# Fitting a nanobody to a putative uridine kinase

The target is putative uridine kinase C227.14 from the fission yeast *Schizosaccharomyces pombe*. The site spans a helix, a neighboring strand and nearby loops, where a cluster of leucines lies among charged side chains.

Target sequence: MALQVDAPDVSSYDELYNRAVELLKHQQRVLIGLAGGPGSGKSTLCAILAKAWNERFGSEIVKIIPMDGFHYSLEELDRFDNPEKARALRGAEWTFDADLFYSLVRLMKKITDRELYAPSFDHAIGDPVVDDICVEPKNRILIFEGNYLLLNKPPWSDACKLYDIKAYLPVEHSVARARVAHRHLVSGLCATEEEAIERTDRNDMINLTFVEKNMVTPDIVLQQLRLKTVKTSSL

The binder is a nanobody, a single antibody domain with three variable loops, CDR1 to CDR3.

Starting sequence: QWQLVESGGGLVQAGGSLRLSCTASGFTFSRYYMGWYRQTAGNEREWVAWITWGGKTTYADSVKGRFTISRDNAKNTVYLQMNSLKPEDTAVYYCAAVPYEGDYDYWGQGTPVTVSS

Residues are numbered sequentially along each chain, not by an antibody scheme. All structures and effects on binding described here come from computational prediction, not from experiments. Each mutant is built from, and compared with, the best design so far, called the baseline.

## 1. Lys56Arg

Lys56, in the binder's CDR2, rests against target Tyr117 and Asp131. Replacing it with arginine is predicted to weaken binding, so lysine stays. Arginine keeps both contacts and adds a hydrogen bond to the Asp131 backbone, which leaves the setback unexplained.

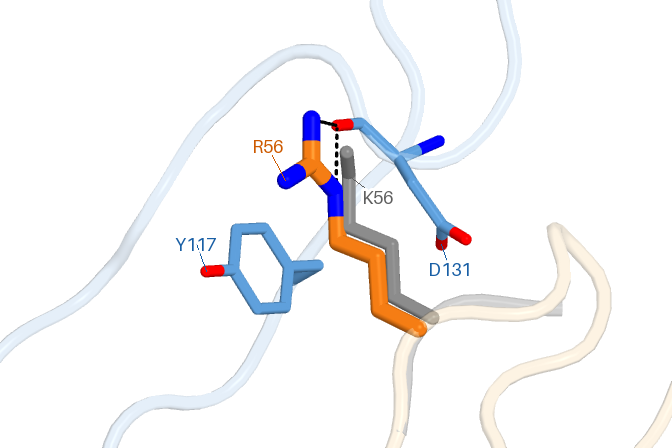
Lys56Arg, with the old side chain in gray, the new one in orange, and target Tyr117 and Asp131 in blue. Dashes in these pictures mark polar contacts in a single prediction; only those that persist from model to model count as bonds in the text.

## 2. Trp50Phe and Thr58Ile

In CDR2, Trp50 lies against target Ile111, Arg114 and Leu116, while Thr58 only grazes target Glu115. The calculation favors the double mutant, which becomes the baseline.

Phe50 reaches the same three residues with a smaller ring, and Ile58 settles against target Glu115 and Tyr117. The added nonpolar packing may account for the gain, though neither substitution is tested alone.

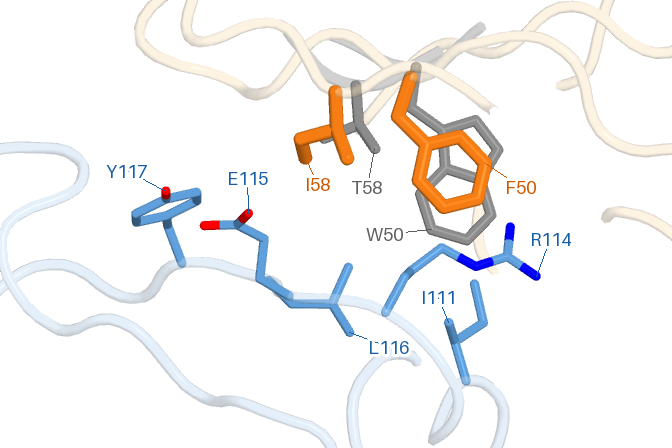
Trp50Phe and Thr58Ile with target Ile111, Arg114, Glu115, Leu116 and Tyr117.

## 3. Arg31Lys, Thr52Arg, Trp53Tyr, Pro99Gly and Glu101Leu

Arg31 in CDR1 forms a salt bridge with target Asp97. In CDR2, Thr52 hydrogen-bonds to target Asp131, and Trp53 covers target Leu100 and Leu104. In CDR3, Pro99 touches target Arg106, Glu101 touches target Lys110, and both backbones hydrogen-bond to that lysine.

This mutant is strongly disfavored by the calculation and is dropped. The nanobody can no longer be placed reliably on the target. Disturbing all three loops probably removes too much support, but no single substitution can be blamed.

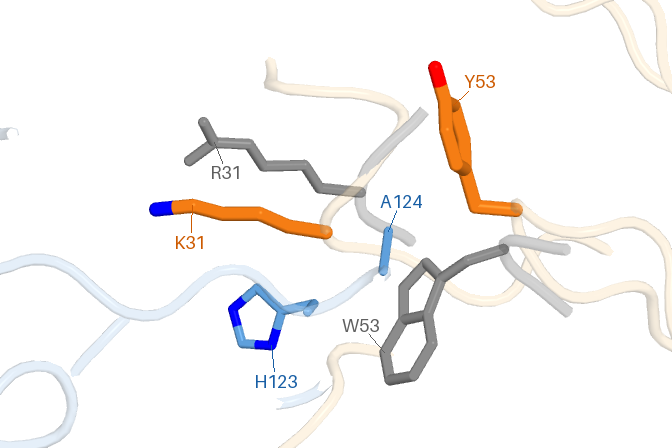
Trp53Tyr and Arg31Lys, with the old binder laid onto the new pose, near target His123 and Ala124.

## 4. Val98Ile

Val98 in CDR3 sits against target Leu107, and isoleucine enlarges it by one carbon. The calculation probably disfavors the change, so the baseline holds. Despite its size, Ile98 only brushes Leu107, suggesting a less comfortable fit in this version of the loop.

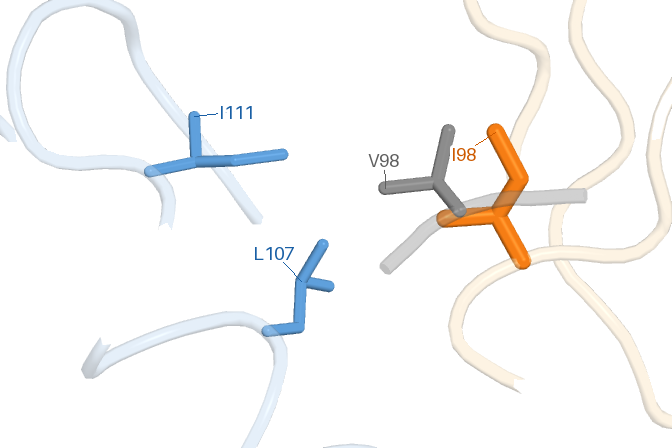
Val98Ile beside target Leu107 and Ile111.

## 5. Ser30Arg and Ile58Thr

Ser30 in CDR1 has no stable partner on the target, while Ile58 leans on target Glu115 and Tyr117. Together, the substitutions are predicted to weaken binding, and the baseline stays.

Arg30 gains a salt bridge with target Glu76, but Thr58 trades both of isoleucine's partners for target Arg114. The lost packing plausibly outweighs the new charge pair.

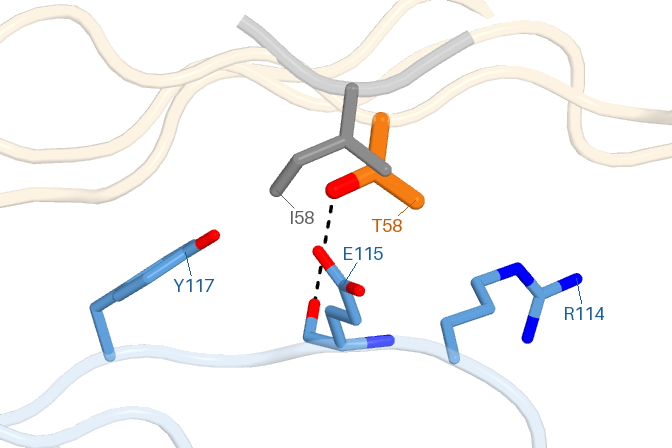
Ile58Thr with target Arg114, Glu115 and Tyr117.

## 6. Ser30Arg, Ala96Thr, Val98Ile, Tyr100Glu and Glu101Pro

Binder Ser30 and Ala96 make no lasting target contact. Further along CDR3, Val98 touches target Leu107, Tyr100 lies against and hydrogen-bonds to target Arg106, and Glu101 meets target Lys110, with a hydrogen bond from its backbone. The combination is predicted to strengthen binding, and all five substitutions enter the baseline.

Glu100 forms salt bridges with target Arg106 and Lys110, plus a backbone hydrogen bond to Arg106. Ile98 now sits against Leu107, while Arg30, Thr96 and Pro101 have no regular partners. An acid between two positive side chains is an appealing explanation, though it is not isolated here. Ser30Arg and Val98Ile both appear in earlier rejected mutants, so they may depend on context or simply be carried along.

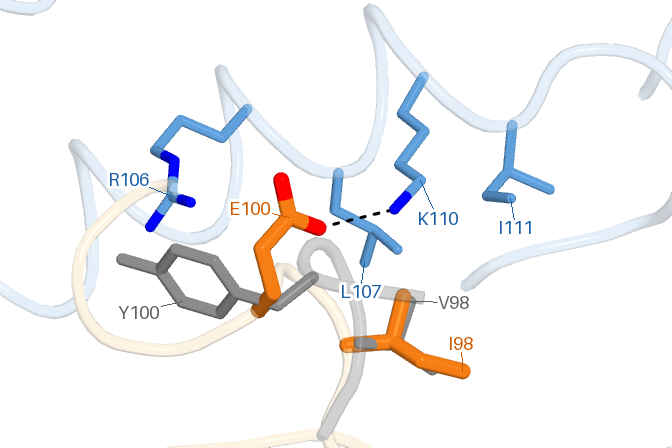
Tyr100Glu and Val98Ile with target Arg106, Leu107, Lys110 and Ile111.

## 7. Thr28Glu

Thr28 in CDR1 does not consistently reach the target. With glutamate there, predicted binding is essentially unchanged, and threonine remains. Glu28 finds no partner either, and shifts elsewhere, including a salt bridge from binder Arg31 to target Glu76, seem to bring no net benefit.

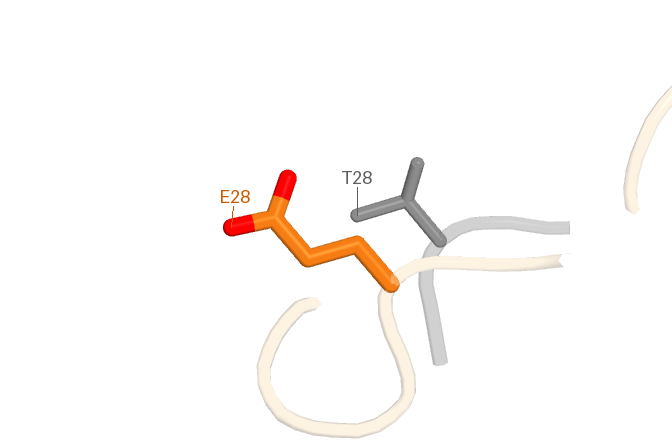
Thr28Glu, with no target residue close enough to draw.

## 8. Thr96Ala, Tyr104Phe and Tyr106His

None of these three CDR3 residues holds a contact with the target. The calculation has no real preference, so the baseline is retained. The replacements also stay off the interface. Elsewhere, binder Arg30 and Arg31 gain salt bridges to target Asp97 and Asp99, respectively, showing that extra charge pairs need not improve a prediction.

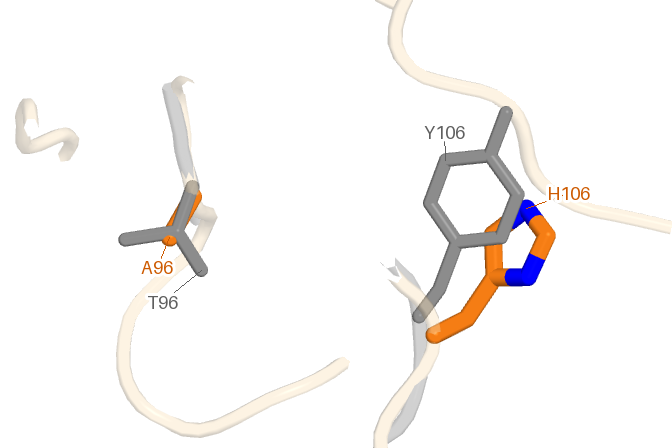
Thr96Ala and Tyr106His, with no target residue near enough to show.

## 9. Trp53Phe

Trp53 in CDR2 presses its double ring against target Leu100 and Leu104. Phenylalanine is favored by the calculation and joins the baseline.

Phe53 touches the same leucines, and its smaller, wholly nonpolar ring may suit them better. Salt bridges also form from binder Arg30 to target Asp97 and from binder Arg31 to target Asp99. Those appear without benefit in mutant 8, so they are unlikely to be the whole explanation.

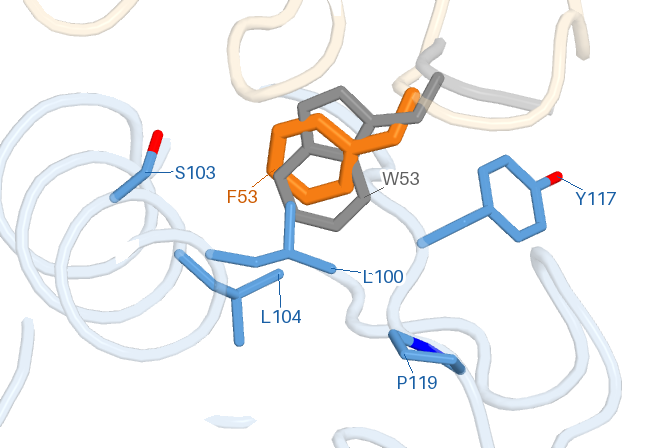
Trp53Phe with target Leu100, Ser103, Leu104, Tyr117 and Pro119.

## 10. Tyr106Ser

Binder Tyr106 in CDR3 has no persistent target contact. Shrinking it to serine leaves predicted binding about level, and the change is not kept. Serine is equally uninvolved, so the ring appears to matter little to the interface.

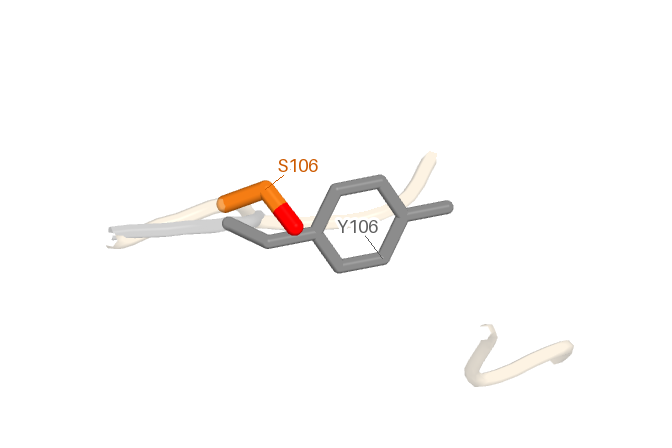
Tyr106Ser, with no target residue within drawing range.

## 11. Thr28Glu, Phe53Trp and Thr96Ala

Of these binder residues, only Phe53 steadily engages the target, at Leu100 and Leu104. The mutant is slightly disfavored by the calculation and is set aside.

Trp53 keeps both leucines and the other replacements remain unengaged, but the bridges from Arg30 to target Asp97 and Arg31 to target Asp99 disappear. Tryptophan is the likeliest cause, since the other substitutions occur in neutral mutants.

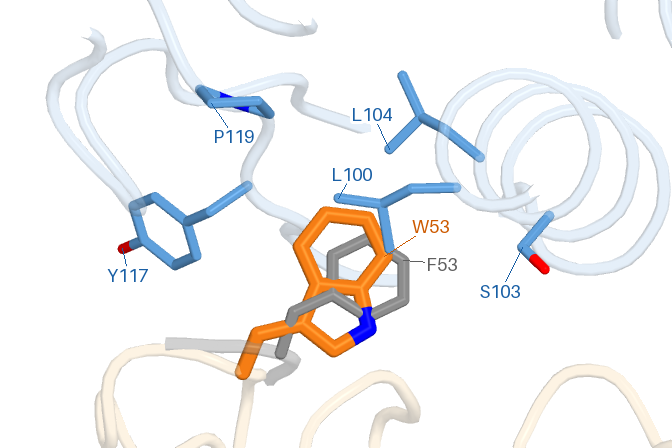
Phe53Trp among target Leu100, Ser103, Leu104, Tyr117 and Pro119.

## 12. Ile58Gln, Thr96Ala and Tyr106His

Ile58 lies along target Glu115 and Tyr117, whereas binder Thr96 and Tyr106 lack stable partners. A slight weakening of binding is predicted, leaving the baseline in place.

Gln58 swaps that packing for a hydrogen bond to the Glu115 backbone. Binder Gly54 gains a backbone hydrogen bond to target Asp131, but Phe50 loses its packing against target Ile111, as does Thr52 against target Tyr117 and Asp131. Since the other two substitutions are tolerated in mutant 8, glutamine may be loosening the fit of CDR2.

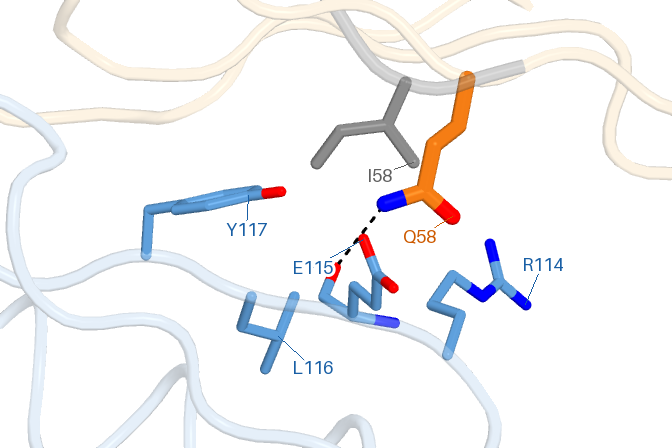
Ile58Gln with target Arg114, Glu115, Leu116 and Tyr117.

## 13. Phe53Trp, Thr96Ala and Ala97Thr

Phe53 contacts target Leu100 and Leu104, while Thr96 and Ala97, at the start of CDR3, have no steady hold on the target. This combination is predicted to weaken binding greatly and is discarded.

Trp53 adds target Pro119 to its contacts, Gly54 gains a backbone hydrogen bond to target Asp131, and Arg31 loses its bridge to target Asp99. These shifts hardly explain so large a drop. Comparison with mutant 11 casts suspicion on Ala97Thr: the threonine has no target partner, but its branched side chain might disturb the base of the loop.

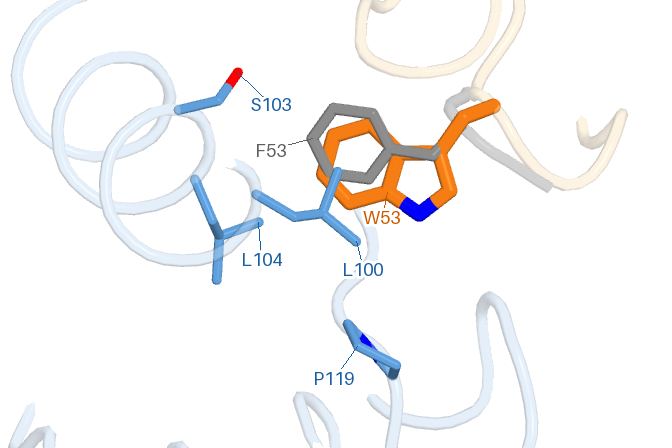
Phe53Trp beside target Leu100, Ser103, Leu104 and Pro119.

## 14. Phe53Trp and Thr96Val

Phe53, on target Leu100 and Leu104, again becomes tryptophan, while the unengaged Thr96 becomes valine. The calculation disfavors the pair, and neither is kept. Trp53 meets the same leucines and Val96 stays off the target. The contacts offer no explanation, although the result agrees with a preference for Phe53.

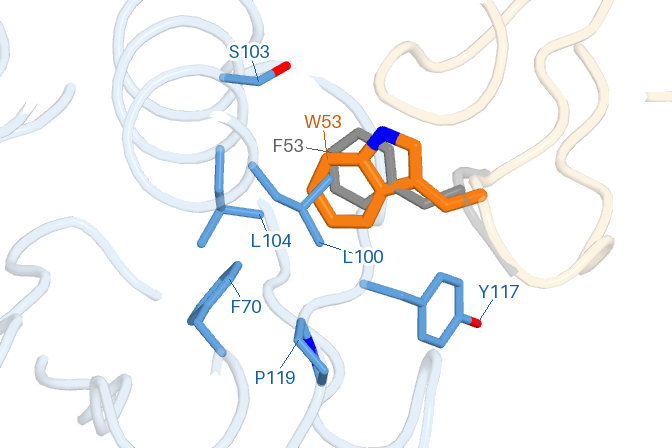
Phe53Trp with target Phe70, Leu100, Ser103, Leu104, Tyr117 and Pro119.

## What this target wants from a binder

The best design is mutant 9, which the calculation strongly favors over the start and models with a confident interface. It carries Ser30Arg, Trp50Phe, Trp53Phe, Thr58Ile, Ala96Thr, Val98Ile, Tyr100Glu and Glu101Pro.

Final sequence: QWQLVESGGGLVQAGGSLRLSCTASGFTFRRYYMGWYRQTAGNEREWVAFITFGGKTIYADSVKGRFTISRDNAKNTVYLQMNSLKPEDTAVYYCTAIPEPGDYDYWGQGTPVTVSS

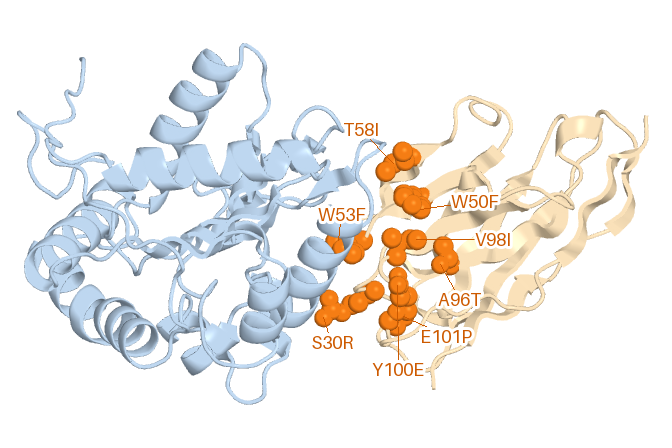
The final complex, with the target in pale blue, the binder in pale orange and side chains that differ from the start as orange spheres.

The predictions favor a nonpolar center. The clearest preference is phenylalanine over tryptophan at binder position 53, against target Leu100 and Leu104. Isoleucine at 58 seems to suit target Glu115 and Tyr117 better than threonine or glutamine does. Binder Tyr33, Phe50, Ile98 and Pro99 together cover target Leu107, Ile111 and Leu116, with framework Trp47 against target Arg114.

Around that center, the favored design matches charges. Binder Arg30 and Arg31 face the acidic patch of target Asp97 and Asp99, and binder Glu100 faces target Arg106 and Lys110, though their separate contributions are untested. Binder Thr52 and Lys56 hold target Tyr117 and Asp131.

The predictions argue against arginine at binder position 56, against replacing contact residues in all three loops at once, and probably against threonine at 97. The substitutions tried at binder positions 28, 104 and 106 appear to offer little either way.